The target is a MarR family transcriptional regulator from Enterobacterales.

Target sequence: MTFMQLEKILLETGRKSDGRALIAYLLDSYDAGVTDTEADSVEAETGLKKTNISAVAKKLSEAKVIEILYLDTSVEGSTLSVLRNGRWSKPFYRLTPQILSLYRRA

Starting nanobody (VHH) binder, numbered sequentially along its chain: QVQLQESGGGLVQAGGSLRLSCTTSGFTDDIQAMSWFRQAPGEEREFVGRIPWFGGSTNYADSVKGRFTISRDNAKNTFYLQMNSLKTEDTAVYYCAAGILFKPLPYWGQGTQVTVSS

Computed backbone of the complex, before any changes:
């Protein structure tokens, strides 16, 4: 992935500013050791509105910029899965290897 | 809850070496990665390096790459920052941080002072 390809993806989301802010927050969190960021903490820490974050995250996930994972408590020890088990499953955001590589973290 | 304590800071001459330690205690089962940051007076906190808890590649800031090495001793619940070829611009308070699965924020240590004199 190149920076121009990412710019085009961000423009196509219709929420370029929110998408950049989400990626920046996920990179800062990753650097501090948090690789799977709970969606609710994004609004709390950045002030970005939850519905705007959710909308841009879906488009970024479709473009392979992030993964959206869900907490699966049906298994002892809890895990994160691409499968959403129930509407109360909390979403988590993970940067993809190609984005980590683009920003020189992998 | 995780508790982090840095140690090993001090005064060192430029070109010298120093090893920092970060000891982890409490509940550590869900640590995703450990990191080192630094902050000089009047500056923002700066990323130094990160090591995943369960393997994977260690990652460094460009300003320290080739000079600093992060390592871990699981038996002692300790991870290290080996700093070689130190420069005066490396003078800062060094913090360790831990990212915990399902926790919204990283946990931070109290910091240890590193002073590099010319």
């Amino acid at each position: 992935m190149t920076f121009m390809q990412l710019e085009k993806i961000l423009l196509e989301t219709g929420r370029k500013s929110d998408g950049r802010a989400l990626i920046a927050y996920l990179l800062d969190s990753y650097d501090a050791g948090v690789t799977d960021t709970e969606a609710d903490s994004v609004e709390a820490e950045t002030g970005l509105k939850k519905t705007n974050i959710s909308a841009v995250a879906k488009k970024l996930s479709e473009a392979k910029v992030i993964e959206i994972l869900y907490l699966d408590t049906s298994v002892e020890g809890s895990t994160l899965s691409v499968l959403r088990n129930g509407r109360w499953s909390k979403p988590f955001y993970r940067l993809t290897p190609q984005i980590l590589s683009l920003y020189r973290r992998a | 809850q995780v508790q982090l304590q840095e140690s090993g800071g001090g005064l060192v001459q430029a070109g010298g070496s120093l090893r920092l330690s970060c000891t982890t205690s409490g509940f550590t089962d869900d640590i995703q990665a450990m990191s080192w940051f630094r902050q000089a007076p009047g500056e923002e906190r700066e990323f130094v390096g990160r090591i995943p808890w369960f393997g994977g590649s260690t990652n460094y800031a460009d300003s320290v790459k080739g000079r600093f090495t992060i390592s871990r001793d699981n038996a002692k619940n300790t991870f290290y920052l080996q700093m070689n070829s130190l420069k005066t611009e490396d003078t800062a308070v060094y913090y360790c941080a831990a990212g915990i699965l399902f926790k919204p924020l990283p946990y931070w240590g109290q910091g240890t002072q590193v002073t590099v004199s010319s």

All structures and binding outcomes described here are predicted from models of the complex, and none is measured.

The change G99Q, in the binder's CDR3, gives a large predicted loss in binding. In the starting design, G99 lies just within reach of target A32, G33 and V34, whereas the variant cannot be placed reliably on the target. Glycine has no side chain, so a likely explanation is that glutamine needs room that this close approach does not allow.

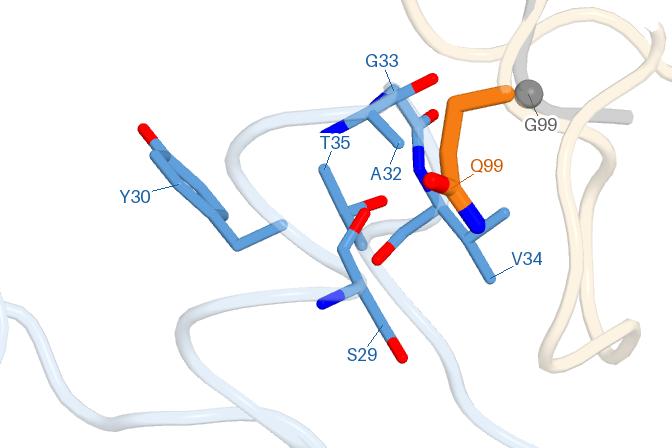
G99Q is overlaid on the parent pose near target A32, G33 and V34, with the old residue in gray, the new side chain in orange and target residues in blue. Throughout, dashed lines are the polar contacts of just the one model drawn; the text counts only contacts that most of the models share.

With S35T in CDR1, predicted binding is greatly reduced. Binder S35 hydrogen-bonds to the backbone of target D31 and rests against A32. Threonine keeps the hydroxyl, but the variant has no dependable binding mode, which suggests that its extra methyl group crowds the site or turns the hydroxyl away.

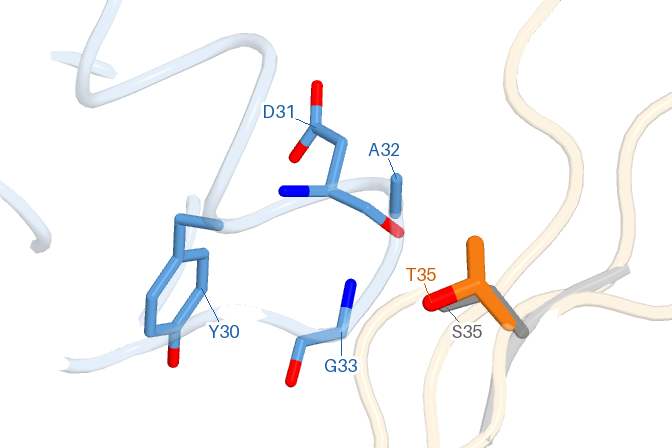
S35T is superimposed on the parent pose beside target D31 and A32.

R50H, in CDR2, is predicted to be very harmful. Binder R50 forms a hydrogen bond with target Y30 and lies along Y30 and D31. The variant's position on the target is uncertain. Histidine is shorter and mostly uncharged, so it probably neither matches the reach of arginine nor complements the acidic D31.

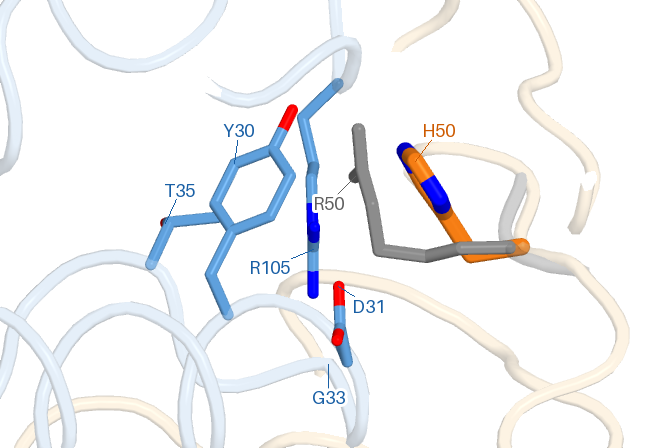
R50H is laid onto the parent pose near target Y30, D31 and T35.

F54D, also in CDR2, produces a large predicted gain. Neither phenylalanine nor aspartate keeps a stable contact with the target at this position, so the contacts do not explain the result. Replacing a hydrophobic ring with a small charged group might favor a suitable conformation of the loop, but this is conjecture. The F54D variant becomes the parent sequence.

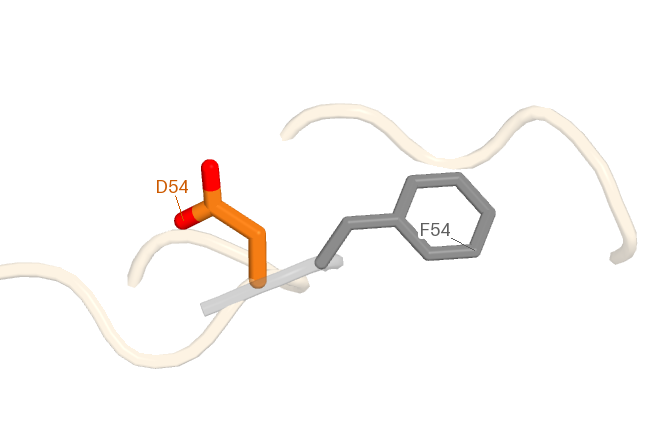
F54D is shown with no target residue near enough to be drawn.

Combining G99R, F102L and P106D in CDR3 sharply reduces predicted binding. In the parent sequence, G99 skirts target A32 to V34, F102 sits against target L71, S78, T79 and L80, and P106 covers target A32 and V34. No reliable complex emerges for the variant. Placing charges beside small nonpolar residues and removing an aromatic ring could each be costly, and their effects cannot be separated.

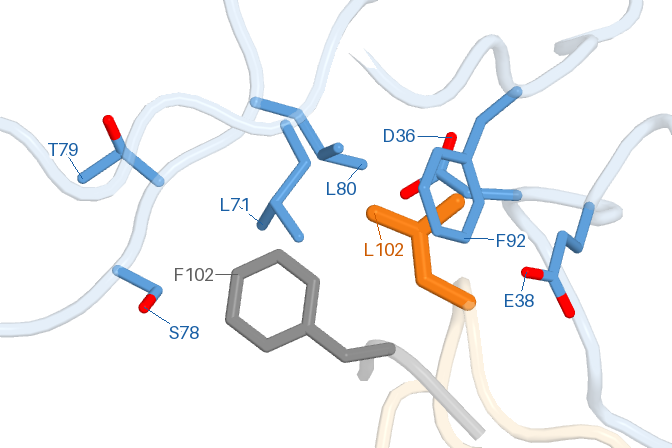
F102L is overlaid on the parent pose among target L71, S78, T79, L80 and F92.

S35M, in CDR1, leads to a large predicted loss. Methionine lacks the hydroxyl that serine offers to the backbone of target D31, and the variant finds no well-defined placement. Together with S35T, this suggests that the space beside target A32 suits a side chain that is both very small and polar.

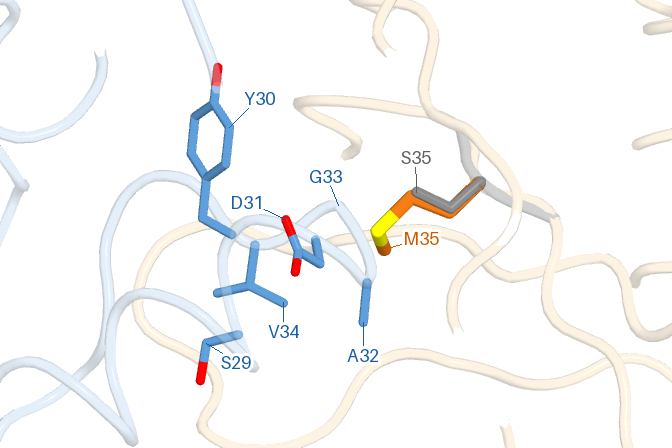
S35M is placed on the parent pose alongside target Y30, D31 and A32.

F102W, in CDR3, is predicted to be harmful. The binder's phenylalanine contacts target L71, S78, T79 and L80, while tryptophan retains only L71 and S78. The larger double ring may fit this partly hydrophobic patch less well, despite offering more nonpolar surface.

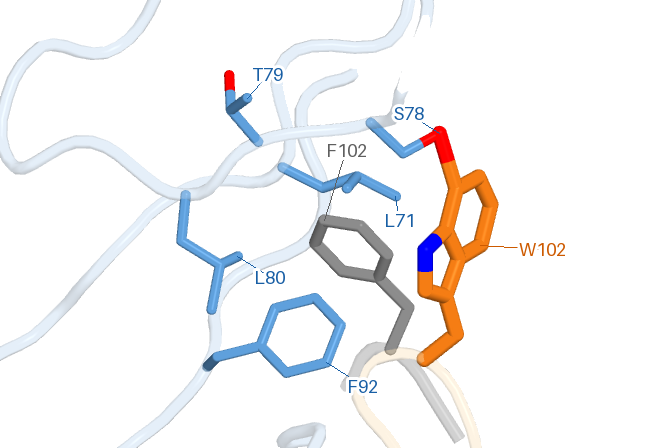
F102W is shown with target L71, S78, T79, L80 and F92.

F102Y leaves predicted binding essentially unchanged. Tyrosine gives up the contacts with target S78 and T79 but stays against both L71 and L80. The comparison with tryptophan suggests that spanning these leucines with a six-membered ring matters more than touching the polar residues nearby. The parent sequence keeps F102.

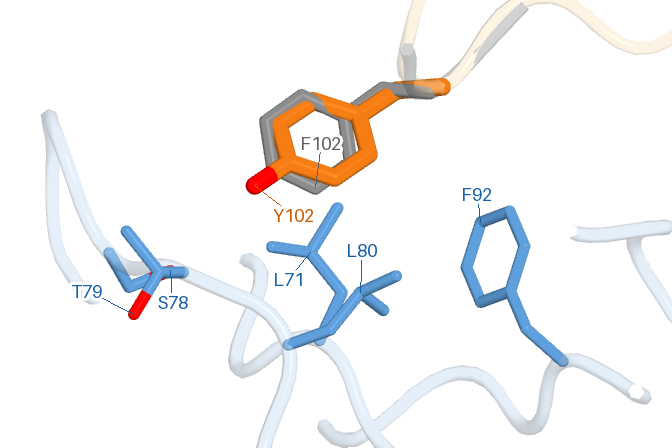
F102Y appears beside target L71, L80 and their neighbors.

With G99M in CDR3, the predicted loss is large. The glancing approach of glycine to target A32, G33 and V34 gives way to a complex with no settled arrangement. Nonpolar methionine fares much like polar glutamine, which points to size or backbone geometry, rather than polarity, as the difficulty.

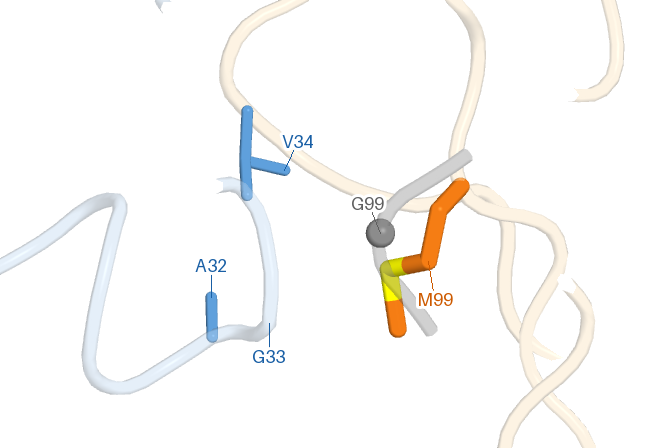
G99M is shown next to target A32, G33 and V34.

A97V, at the base of CDR3, is predicted to be harmless but brings no gain. Alanine only grazes target A32, and valine makes fuller contact with it, while the binder's framework residue W108 loses its own contact with A32. One nonpolar contact appears to replace another, and the change is not carried forward.

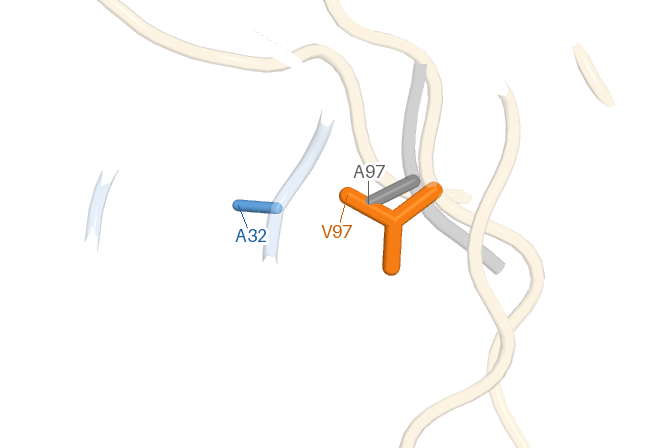
A97V is shown beside target A32.

Together, the CDR3 changes A98M, G99L and P104H are predicted to be very harmful. The original residues make only marginal contacts: A98 with target A32, G99 with target A32 to V34, and P104 with target V34, E38 and S41. All three replacements are bulkier, and the variant cannot be positioned with confidence. Losing G99 could be enough to account for this, although the other changes may contribute.

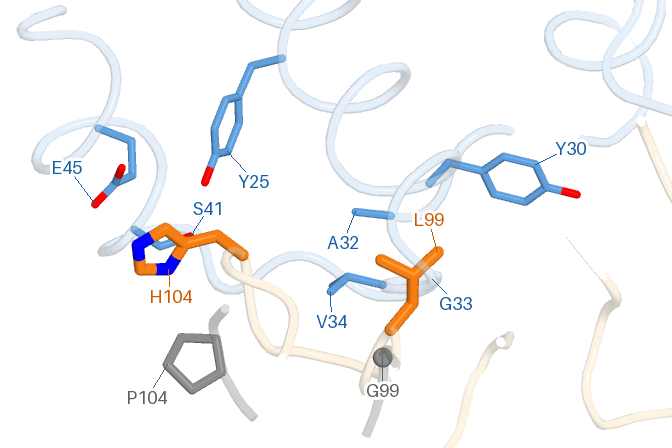
P104H and G99L are laid onto the parent pose near target A32, G33, V34, S41 and E45.

In the variant carrying S35Q, R50M and P106W, one change in each CDR, predicted binding is greatly reduced. In the parent sequence, S35 bonds to the backbone of target D31, R50 hydrogen-bonds to target T35 and to both the side chain and backbone of Y30, and P106 rests on target A32 and V34. The variant has no reliable binding mode. Methionine cannot reproduce the bonds of arginine, and glutamine and tryptophan may crowd the surface, but no single change can be blamed.

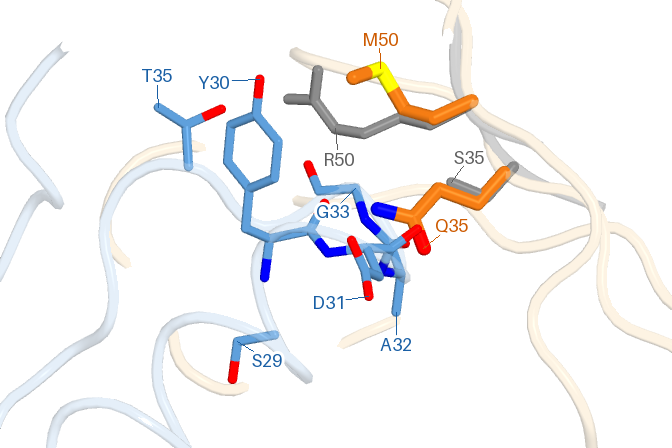
R50M and S35Q are superimposed on the parent pose beside target Y30, D31, A32 and T35.

The combination of I100V, L101K and L105G in CDR3 is predicted to be helpful. Position 100 has no lasting target contact before or after, and lysine at 101 gives up the faint contacts of leucine with target D36 and L80. Binder L105 lies against the charged target E45, whereas G105 only brushes target Y25 and V34. The new interactions arise elsewhere: binder A33 and G99 each form a backbone-to-backbone hydrogen bond with target G33, and binder A97 settles against target A32. A less bulky, more flexible loop may let the two backbones draw together, although the individual changes are not isolated. This variant, which retains F54D, becomes the parent sequence.

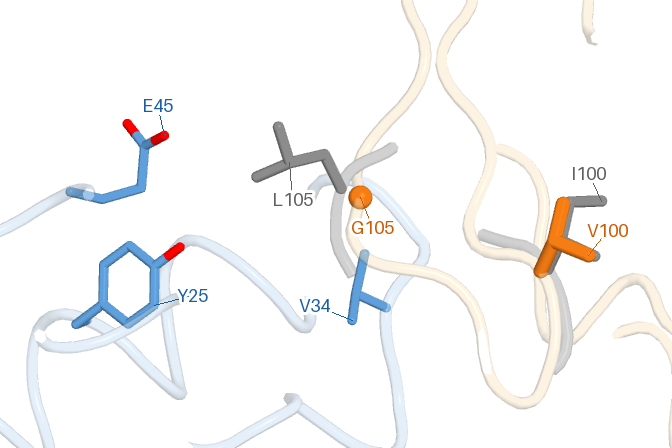
L105G and I100V are shown with target Y25, V34 and E45.

G99A, P104N and P106G, all in CDR3, together give a large predicted loss. In the parent sequence, G99 bonds to target G33, P104 lies at the edge of target E38 and S41, and P106 covers target A32 and V34. The variant is modeled in a different pose, with A99 against target L83, N104 hydrogen-bonded to target Y70, and G106 just reaching target V82 and L83. These new contacts probably reflect displacement from the original site and do not appear to compensate for it.

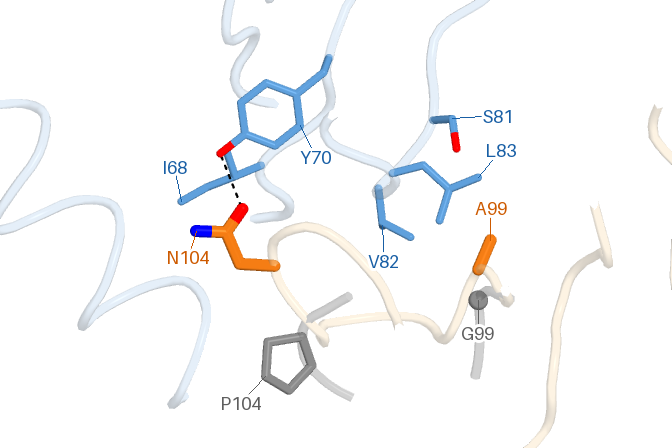
P104N and G99A are shown near target Y70, V82 and L83, with the parent binder laid onto the new pose.

A97Y strongly reduces predicted binding. Binder A97 now fits against target A32, and the tyrosine variant lacks a well-defined position on the target. Since valine is tolerated in the earlier parent sequence, the base of CDR3 may have room for a small aliphatic group but not an aromatic ring.

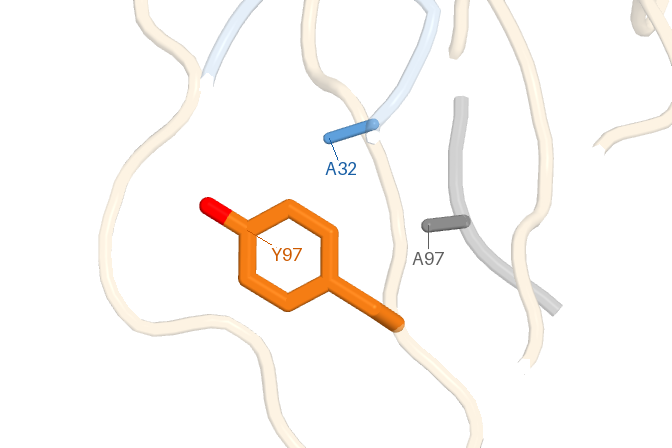
A97Y appears next to target A32.

Q32K in CDR1, with G99S and G105P in CDR3, is predicted to be very harmful. Binder Q32 lies against target T35 and hydrogen-bonds to its backbone and to D36, G99 bonds to target G33, and G105 lightly touches target Y25 and V34. The variant's placement is unreliable. Lysine could in principle pair with D36, but its side chain cannot accept a hydrogen bond as glutamine's can, and replacing both glycines may restrict the loop. The contributions remain unresolved.

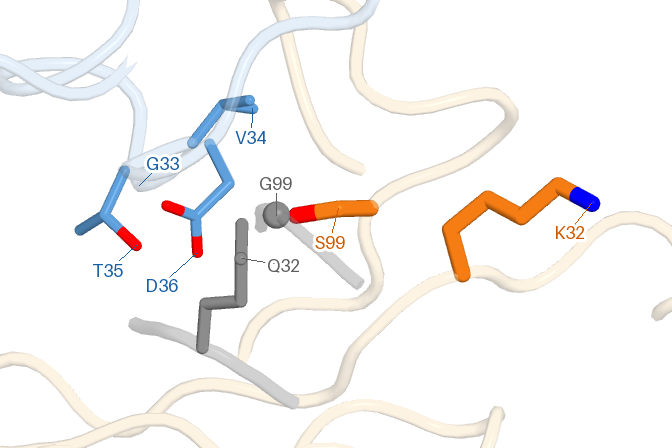
G99S and Q32K are shown with target G33, V34, T35 and D36.

When G55D in CDR2 accompanies G99S and G105L in CDR3, predicted binding falls steeply. Binder G55 has no persistent target contact, while G99 bonds to the backbone of target G33 and G105 sits at the fringe of target Y25 and V34. No dependable complex results. Leucine at 105 is compatible with the modeled site in earlier parent sequences, so G99S is a plausible cause, though it is not tested alone.

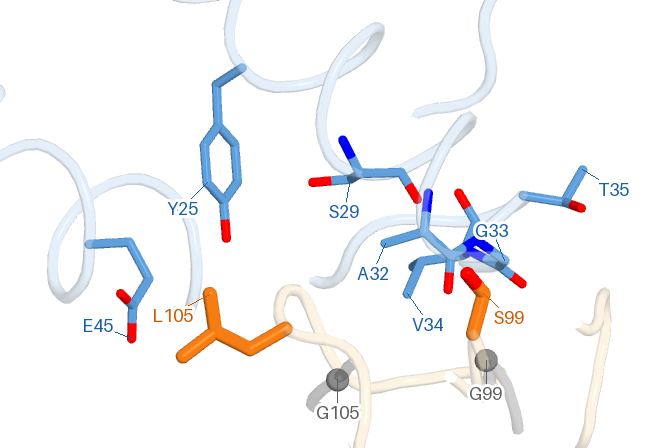
G105L and G99S are overlaid on the parent pose near target Y25, G33, V34 and E45.

The CDR3 changes F102Y, G105A and P106L bring a large predicted loss. In the parent sequence, F102 spans target L71 and S78 to L80, G105 grazes target Y25 and V34, and P106 presses on target A32 and V34. The variant has no clear binding mode even though it keeps G99. Because F102Y alone is neutral in the previous parent sequence, added bulk or altered loop shape at 105 and 106 seems the likelier explanation.

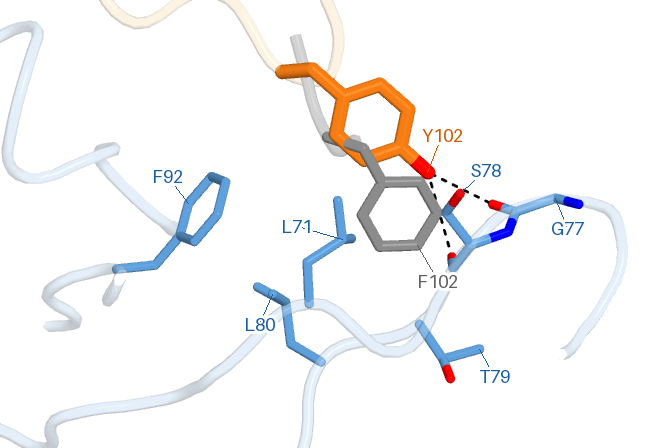
F102Y is shown among target L71, S78, T79, L80 and F92.

With Q32I and A33G in CDR1 and G99R in CDR3, predicted binding is greatly reduced. Binder Q32 bonds to target T35 and D36 in the parent sequence, and binder A33 and G99 both bond to the backbone of target G33. The variant cannot be located reliably on the target. Isoleucine removes a polar amide, glycine removes a methyl group, and arginine adds bulk where the backbones meet, any of which could contribute.

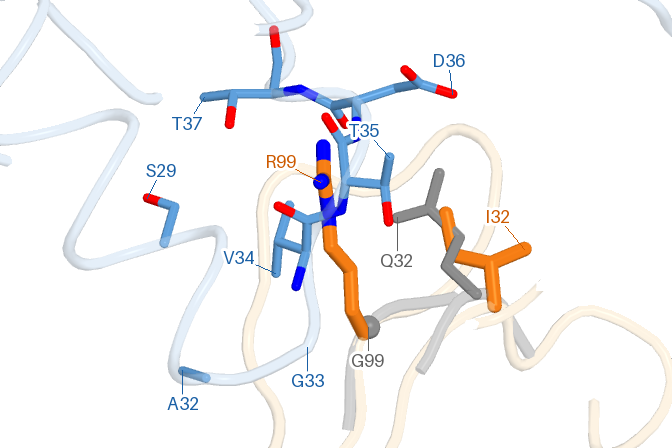
G99R and Q32I are placed on the parent pose beside target G33, V34, T35 and D36.

The best design overall carries F54D, I100V, L101K and L105G. Its predicted binding is greatly improved over that of the starting design, and its interface is modeled with moderate confidence.

Final binder sequence: QVQLQESGGGLVQAGGSLRLSCTTSGFTDDIQAMSWFRQAPGEEREFVGRIPWDGGSTNYADSVKGRFTISRDNAKNTFYLQMNSLKTEDTAVYYCAAGVKFKPGPYWGQGTQVTVSS

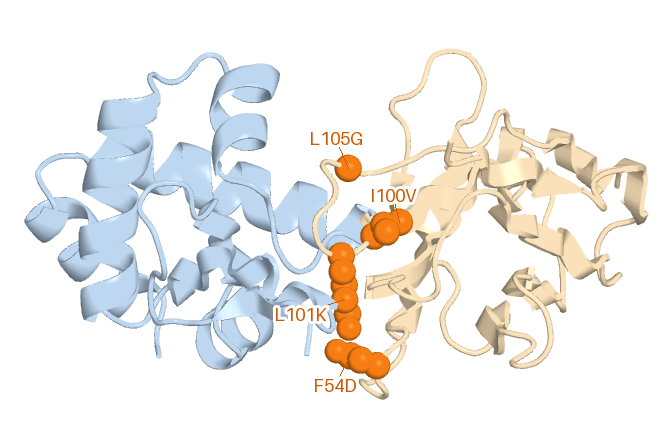
The whole final complex is shown with the target in pale blue, the binder in pale orange and the side chains that differ from the start as orange spheres.

The predictions favor a binder that fits closely around target Y30 to D36. Binder A33 and G99 meet the backbone of target G33, and every variant that replaces G99 shows a large predicted loss. The polar contacts come from a small serine at 35 for the backbone of target D31, a long arginine at 50 for target Y30 and T35, and a glutamine at 32 for target T35 and D36. A small aliphatic residue at 97 and proline at 106 cover target A32, with the proline also reaching V34, although binder positions 32, 33 and 106 are changed only in combinations. Framework residues F37, F47 and W108 add packing on target D31 and A32, and binder D62 forms a salt bridge with target R104, but none of these is varied.

At 102, the predictions favor phenylalanine or tyrosine lying across target L71 and L80. They also prefer aspartate to phenylalanine at 54, for reasons the contacts do not reveal, and V100, K101 and G105 as a group. They argue against any side chain at 99, anything larger than serine at 35, a shorter replacement for R50, an aromatic ring at 97 and tryptophan at 102.